Minibinder design against a Nonomuraea TPR repeat protein

Target, a TPR repeat protein from Nonomuraea (possibly a single domain of it): MSPQDLFNHGLQEDGRRPREARRWYLLAIESGHQEAARRAAFNLALIEDEDGRIDEARHWYGRAATPRAMFNLGVLEEGCGNAEAARQWYAKAVESGHPEAAPRAMFNLGLMEDRAGHHARARGHYLMAVGSGHEEAATRARANLEALSEHPA

Starting minibinder, 63 residues: MTEEEREGAREVYEAKREKQEEEFEEAQELLEEAAKTGDPELLAEAMRKQRPVDFEDFEEDEE

Co-folded model of the target and the binder:
Amino acid sequence: MSPQDLFNHGLQEDGRRPREARRWYLLAIESGHQEAARRAAFNLALIEDEDGRIDEARHWYGRAATPRAMFNLGVLEEGCGNAEAARQWYAKAVESGHPEAAPRAMFNLGLMEDRAGHHARARGHYLMAVGSGHEEAATRARANLEALSEHPA
Amino acid sequence: MTEEEREGAREVYEAKREKQEEEFEEAQELLEEAAKTGDPELLAEAMRKQRPVDFEDFEEDEE
């Protein structure tokens, strides 16, 4: 069975039988095929994250080492209260230039600075998301930019 | 893996993407309410709901 087949079996079970999906992803991770292992590690991290196994999720996102994993690590660390780690992961996702991870990270950095009361920084991040070419992130960032203009604090 | 199994995997991916779009919309509502109320639990929930999906269709093996 190819490494890709191992990953695809995991995908097929994901959402239906998470314990079975986990087993398939682990086989793909151990297959020695780098790309299949990275995708399997990322999807395994999502399962662990949803199950509340934060240390395992962090480990597998780190093994995936993709821009999307960097973005998800930012979200994970923020939920743990680790704001500096979160900013660092989001910054790495932004630096990657990935067409989805980077704009989403720009938006989330904006949210972080907005909540911290750093409105000039928040506005800067939101403007980057607006100009990113990612319609979802841009739409969300524009809404928050308008809110900042109406209610400057 | 058969073509039927590949199609099934794609359907699971598409369902997950649709669910994440719904959760992202819900996250925006939670963010607005968190800003209004100052409730840190609403903020935390909104951040969790913004997880992206990295389940594209399986990539075909290089031939």

The site lay mostly on the target's helices, where aromatic and aliphatic side chains were interspersed with charged and polar ones. All structures and effects on binding described here were computed, and none was tested by experiment. Each variant was made from the parent, the best design up to that point, and compared with it. Mutations are always in the binder.

1. Phe24→Gln and Ala34→Ser made the first helix more polar. Neither original residue had assignable contacts, because the starting design could not be placed reliably on the target. The variant ranked about level with the parent and was set aside. Its placement was just as uncertain, so it revealed little about either position.

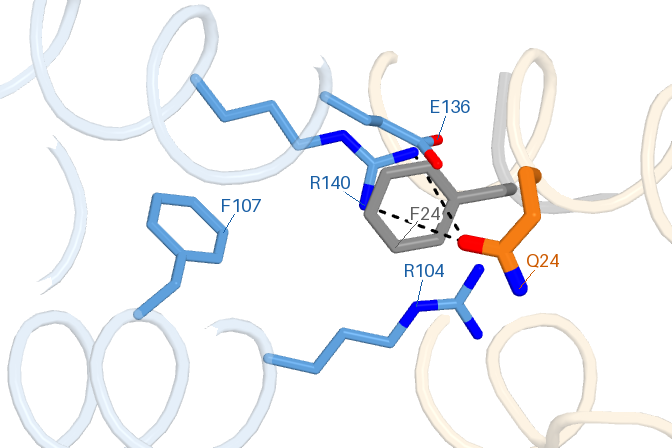
Phe24→Gln with target Arg104, Phe107, Glu136 and Arg140; in close-ups the old side chain is gray, the new one orange and target residues blue. In every panel, a dashed line is a polar contact in that particular model; some don't hold up in repeat predictions, and the text doesn't count them.

2. Phe55→Pro and Asp61→Glu altered the C-terminal loop, whose contacts were likewise unknown. The pair came out behind in the prediction. There was still no dependable pose to explain why.

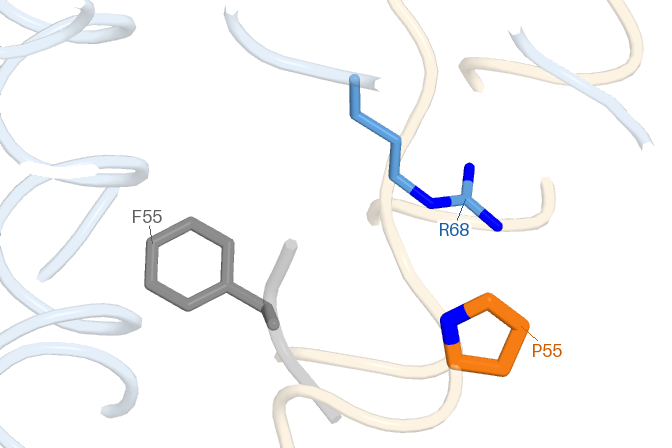
Phe55→Pro with target Arg68, the old binder superposed on the new pose.

3. Arg17→His replaced a long, positive side chain in the first helix, again without known partners. The ranking was essentially unchanged, and the starting design remained the parent. The shorter, mostly neutral histidine did not settle the binder's placement.

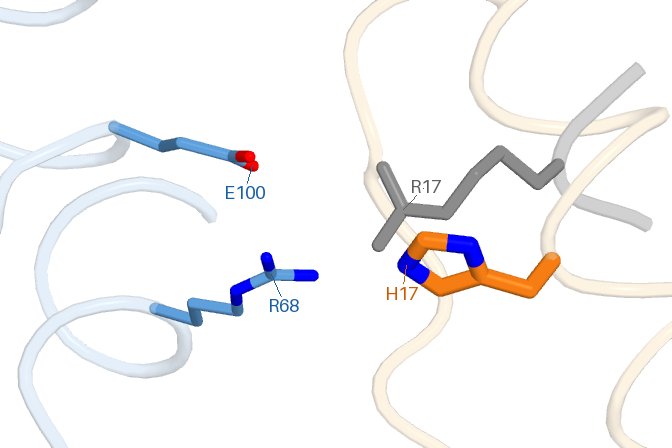
Arg17→His with target Arg68 and Glu100.

4. Met47→Leu exchanged one hydrophobic residue for another in the second helix, where the methionine had no established contacts. The modelled interface improved, and this variant became the parent. The binder now took a defined pose, with Leu47 against target Val75 and Glu78. Leucine is branched and less flexible than methionine, and probably fitted better against the valine and the nonpolar stem of the glutamate.

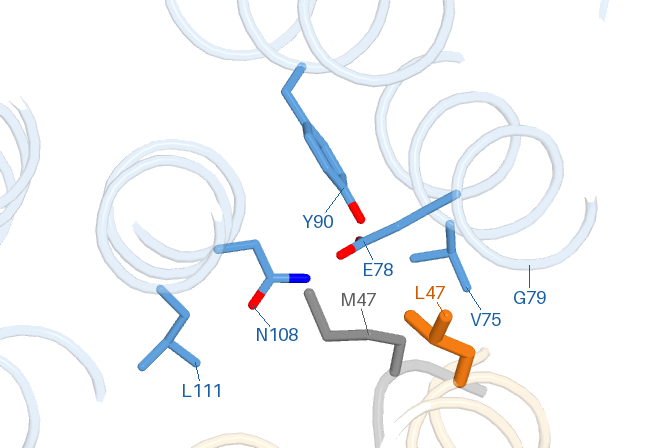
Met47→Leu with target Val75, Glu78, Gly79, Tyr90 and Leu111.

5. Leu47→Tyr put an aromatic ring in place of the side chain resting on target Val75 and Glu78. It was predicted to be damaging, and Leu47 stayed. The pose became uncertain again. Taken with the methionine result, this suggested that the patch suited a compact, branched side chain better than a flexible or bulky one.

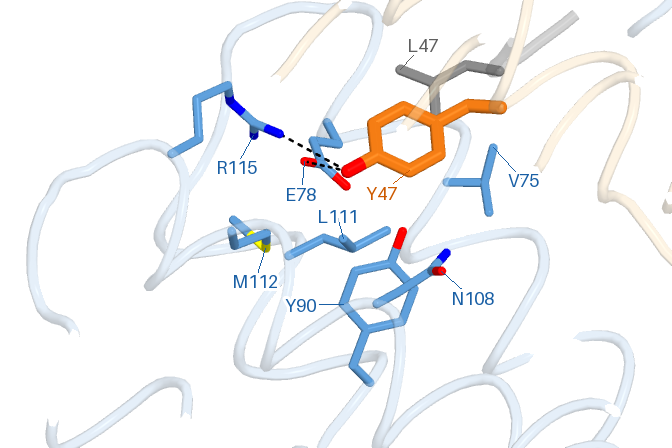
Leu47→Tyr with target Val75, Glu78, Tyr90, Leu111 and Arg115.

6. Phe24→Trp enlarged a ring that lay against target Phe71, Arg104 and Glu136, while Val53→Ser changed a second-helix residue with no consistent partner. This variant ranked lower and was dropped. It had no reliable pose, and the loss could not be assigned to either mutation alone.

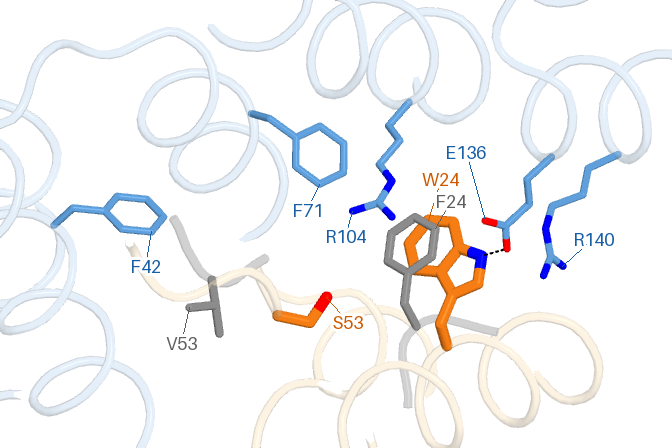
Phe24→Trp and Val53→Ser with target Phe42, Phe71, Arg104, Glu136 and Arg140.

7. Tyr13→Leu shortened a first-helix residue that only grazed target Leu11. The modelled interface deteriorated, so the tyrosine was kept. Leu13 made the same marginal contact, which did not explain the result. Farther along the helix, however, binder Glu21 lost its salt bridge to target Arg104 and binder Phe24 left target Phe71, hinting at an indirect effect on how the helix sat.

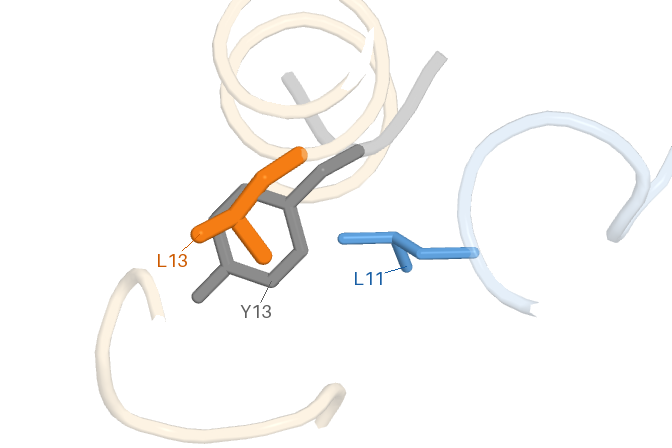
Tyr13→Leu with target Leu11.

8. Gln50→Met removed a second-helix amide that hydrogen-bonded to target Asn108, on a side chain that also lay against target Phe71 and Val75. The change was predicted to be tolerated, though without gain, and Gln50 was retained. Methionine kept the packing and gave up the hydrogen bond. Covering the two hydrophobic residues therefore seemed to matter more than the polar link.

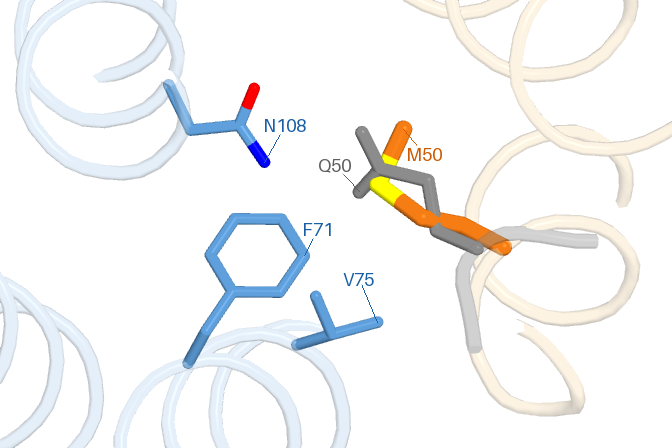
Gln50→Met with target Phe71, Val75 and Asn108.

9. Asp54→Phe and Glu56→Pro removed two acids from the loop. Asp54 had touched target Phe42 and paired with target Arg68, and Glu56 had paired with target Arg39. In the prediction the variant came out behind the parent. It could no longer be placed with confidence. Losing the salt bridges was a plausible cause, but this pair could not show which mattered.

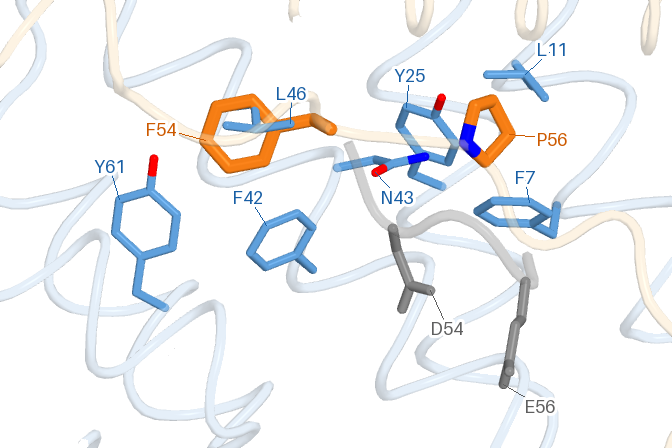
Asp54→Phe and Glu56→Pro with target Phe7, Leu11, Phe42, Asn43 and Leu46, the variant superposed on the earlier design's pose.

10. Pro52→Leu changed a residue near the end of the second helix that touched target Asn72, and Asp57→Phe removed a loop salt bridge to target Arg39. Together they were predicted to be advantageous, and both were carried forward. Leu52 reached target Arg68, Phe71, Glu100, Ala101 and Arg104, and its backbone hydrogen-bonded to target Asn72. Phe57 only brushed target Phe7, Asn8, Leu11 and Arg39. The broader packing at position 52 was a likely contributor, although the two mutations were not separated here.

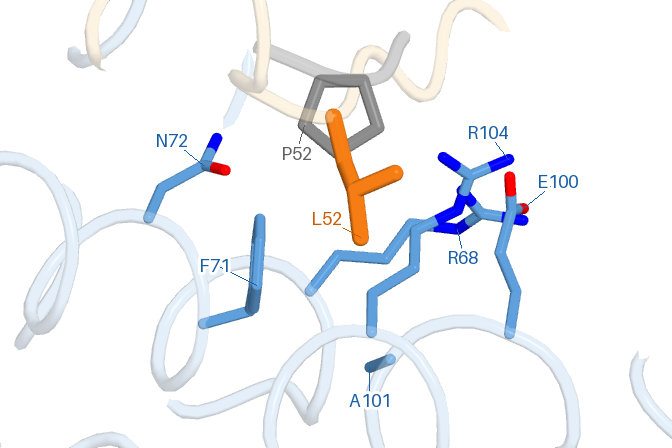
Pro52→Leu with target Arg68, Phe71, Asn72, Glu100, Ala101 and Arg104.

11. Arg51→Glu reversed the charge of a second-helix residue that formed a salt bridge with target Asp49. The variant ranked far lower and was discarded. No dependable pose remained. A glutamate here would face target Asp49 and its neighbour Glu50, so the mutation probably turned attraction into repulsion.

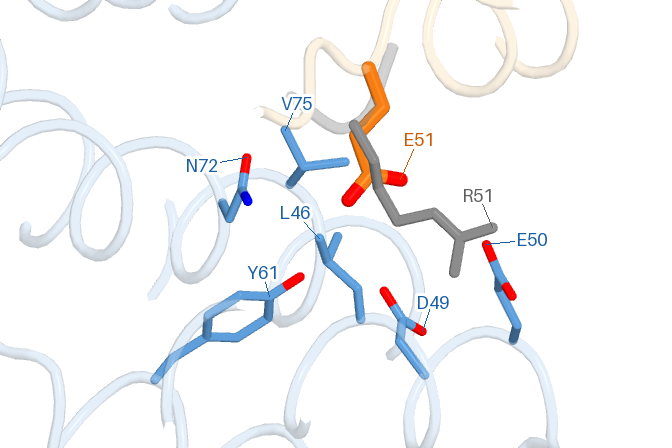
Arg51→Glu with target Leu46, Asp49, Glu50 and Asn72.

12. Leu52→Asn put a polar group where leucine packed around target Phe71 and Ala101, and Phe57→Pro replaced the ring lying loosely near target Leu11 and Arg39. The modelled interface deteriorated sharply, and neither mutation was kept. The binder adopted a different pose, with Asn52 hydrogen-bonded to target Arg115 and Pro57 on target Val75. Removing both large hydrophobic side chains may have left too little to hold the earlier arrangement.

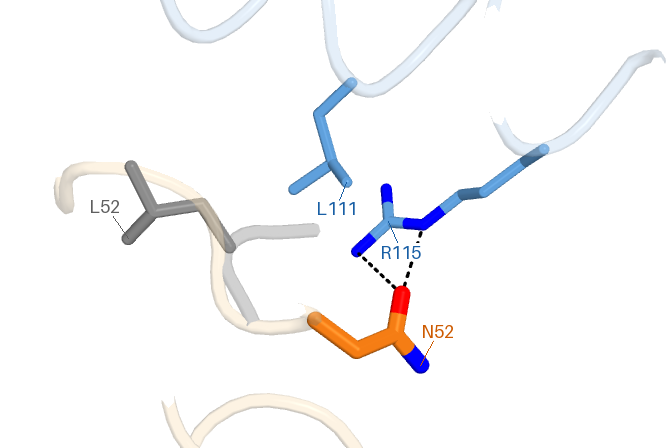
Leu52→Asn with target Leu111 and Arg115, the old binder superposed on the new pose.

13. Leu52→Pro restored the original residue while leaving Phe57 in place, taking away the leucine that spanned target Arg68, Phe71 and Glu100 to Arg104. The reversion ranked lower, so Leu52 stayed. Proline reached only target Phe71 and Asn72. This isolated a predicted benefit from the leucine, probably through its longer reach, though proline's constraint on the backbone may also have counted.

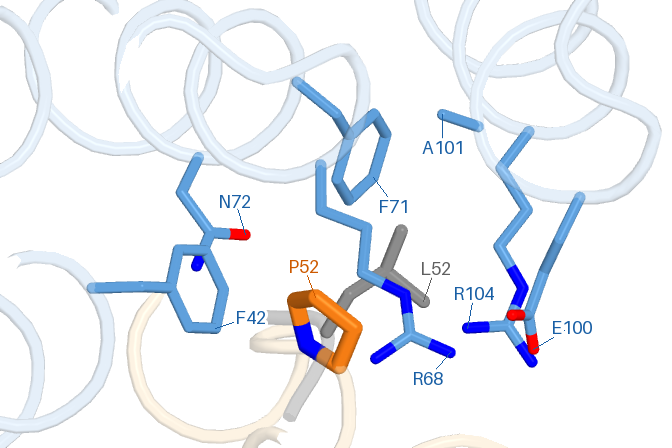
Leu52→Pro with target Arg68, Phe71, Asn72, Glu100 and Arg104.

14. Glu5→Leu changed a residue near the start of the first helix that touched target Gln12. Alongside it, Glu56→Pro removed the loop acid that paired with target Arg39 but also sat near target Glu35. The variant came out ahead in the prediction and became the parent. Leu5 spread across target Asp5, Asn8, His9 and Gln12, while Pro56 packed on target Arg39 and hydrogen-bonded to it through the backbone. Wider packing, a stiffer loop and relief of charge repulsion could each have helped. The result also cast suspicion on Asp54→Phe as the cause of the loss in variant 9.

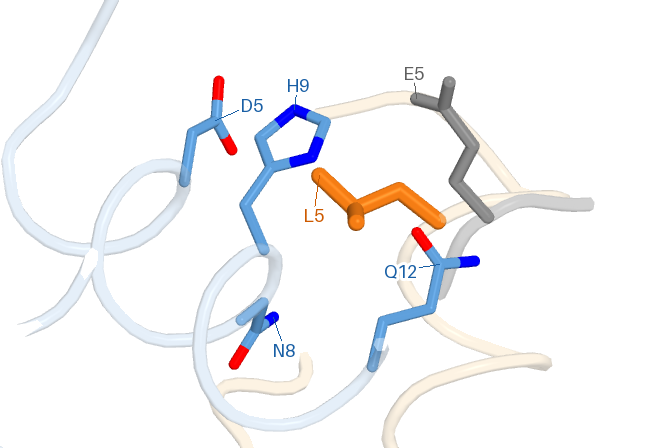
Glu5→Leu with target Asp5, Asn8, His9 and Gln12.

15. Val53→Ser, this time alone, replaced a valine that had come to rest on target Leu46. It ranked higher and was adopted. Ser53 had no lasting contact of its own, but the pose shifted: binder Phe24 regained target Phe71, and binder Glu32 packed on target Phe107 and hydrogen-bonded to target Asn144. The benefit thus appeared indirect, perhaps because a smaller residue let the binder settle differently. The same mutation had been part of a losing pair in variant 6, with Phe24→Trp and an earlier parent.

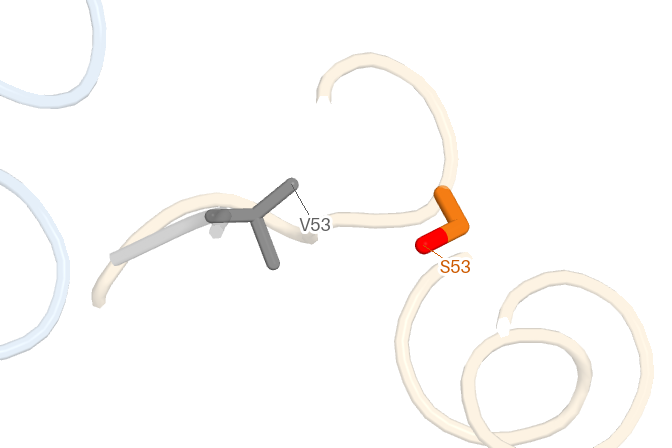
Val53→Ser, with the old binder superposed on the new pose and no target residue near enough to draw.

16. Glu21→Leu removed a first-helix acid that paired with target Arg104 while lying close to target Glu100 and Glu136. The prediction barely moved, and the parent was retained. Leu21 found no regular partner. The lost attraction and the relieved repulsion may have roughly cancelled.

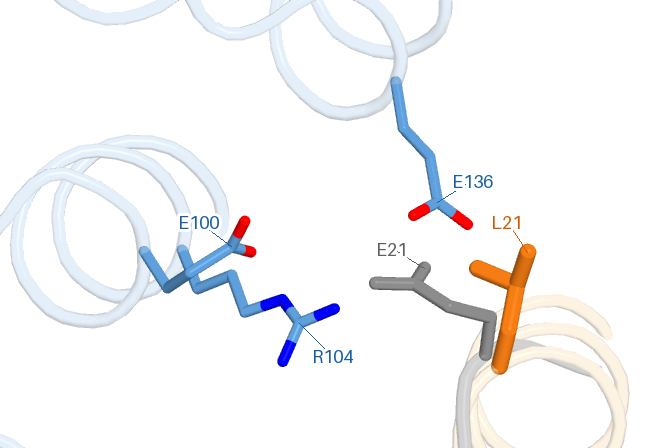
Glu21→Leu with target Glu100, Arg104 and Glu136.

17. Asp54→Phe, now on its own, replaced the loop aspartate that formed a salt bridge with target Arg68 and a hydrogen bond with target Asn72. It was predicted to be severely damaging, and Asp54 was kept. The ring packed against target Arg68, Phe71 and Arg104, but could supply neither polar interaction. Binder Glu32 also lost its hydrogen bond to target Asn144. Added hydrophobic contact apparently could not replace a well-matched charge.

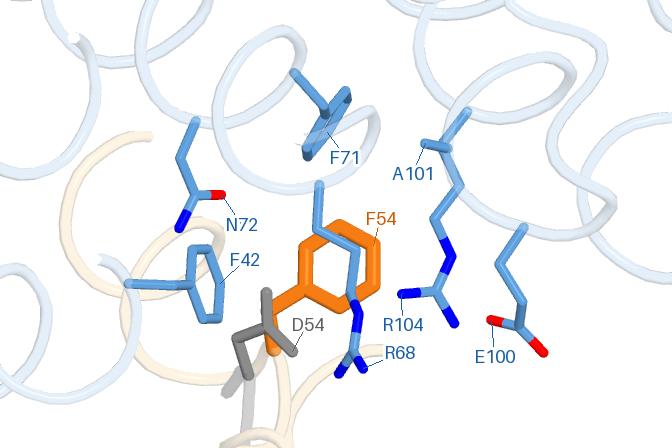
Asp54→Phe with target Arg68, Phe71, Asn72 and Arg104.

18. Gln28→Met, at a first-helix position lying on target Phe107 and Arg140, was combined with Asp54→Phe, which again removed the links to target Arg68 and Asn72. The pair came out far behind in the prediction and was dropped. Met28 kept the glutamine's partners, and Phe54 lay against target Arg68, Phe71, Glu100 and Arg104. The mutation at position 54 was enough to account for the loss, leaving the methionine's own effect unknown.

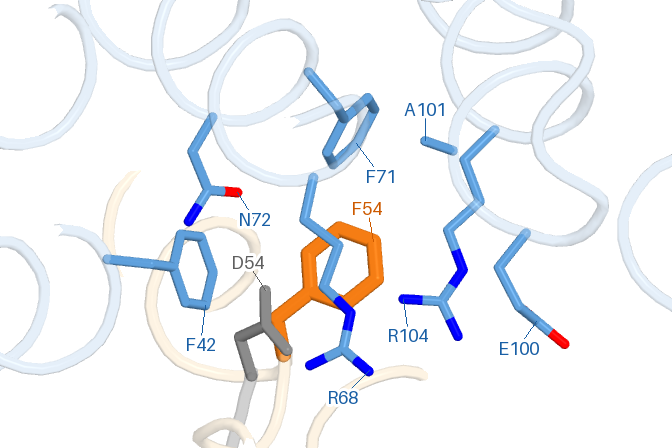
Asp54→Phe, in the variant also carrying Gln28→Met, with target Arg68, Phe71, Asn72, Glu100 and Arg104.

19. Phe24→Trp enlarged the ring on target Phe71 and Arg104, while Asp54→Phe replaced the partner of target Arg68 and Asn72. This variant ranked far below the parent and was not kept. Trp24 retained the packing and added a hydrogen bond to target Glu136, but binder Gln28 and Glu32 left target Phe107. Phe54 packed as in variant 18 and was again the likely main cause; tryptophan was never tried alone.

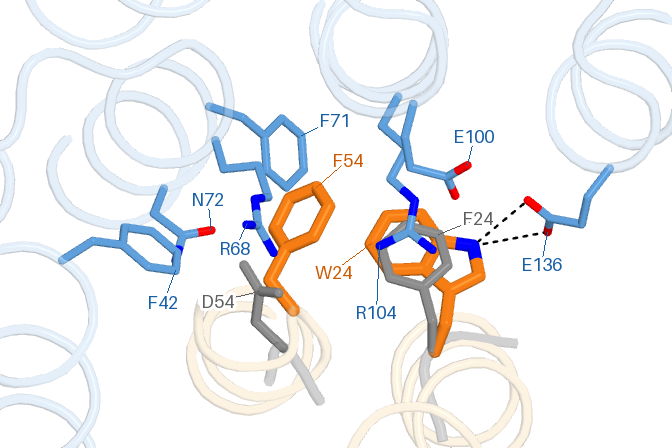
Phe24→Trp and Asp54→Phe with target Arg68, Phe71, Asn72, Arg104 and Glu136.

The best design overall was variant 15, which carried Glu5→Leu, Met47→Leu, Pro52→Leu, Val53→Ser, Glu56→Pro and Asp57→Phe. It ranked far above the start and had a confidently predicted interface.

Final sequence: MTEELREGAREVYEAKREKQEEEFEEAQELLEEAAKTGDPELLAEALRKQRLSDFPFFEEDEE

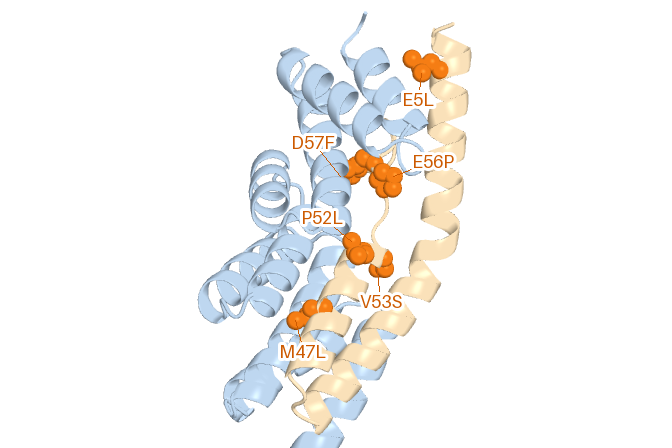
The final complex, with the target pale blue, the binder pale orange and side chains that differ from the start as orange spheres.

Against this target, the predictions favored hydrophobic packing combined with specific charge pairs. The clearest requirements lay in the binder's second helix and the loop after it: a compact leucine at 47 against target Val75, Glu78 and Gly79, a positive residue at 51 facing target Asp49, and an aspartate at 54 for target Arg68 and Asn72. Position 50 accepted glutamine or methionine over target Phe71 and Val75. A small serine at 53 outranked valine without any steady contact. Leucine was preferred to proline at 52, although that comparison preceded the shift in pose, and Leu52 finally lay against target Asp49 and Glu50.

Other modelled contacts were less directly tested. Binder Leu5 covered the target's first helix, binder Pro56 ended on target Leu11 and Asn43, and binder Phe57 settled against target Arg39, Phe42, Thr66 and Arg68, but each was gained as part of a pair. Along the binder's first helix, Phe24 lay on target Phe71 and Arg104, Gln28 and Glu32 on target Phe107, and Glu29 and Glu32 paired with target Arg140. The salt bridge from binder Glu21, surrounded by target acids, appeared dispensable.

The predictions argued against tyrosine at binder position 47, an acid at 51, leucine in place of Tyr13, and removing Leu52 and Phe57 together. Most consistently, they disfavored trading Asp54 for phenylalanine, even when the ring found target surface to pack against.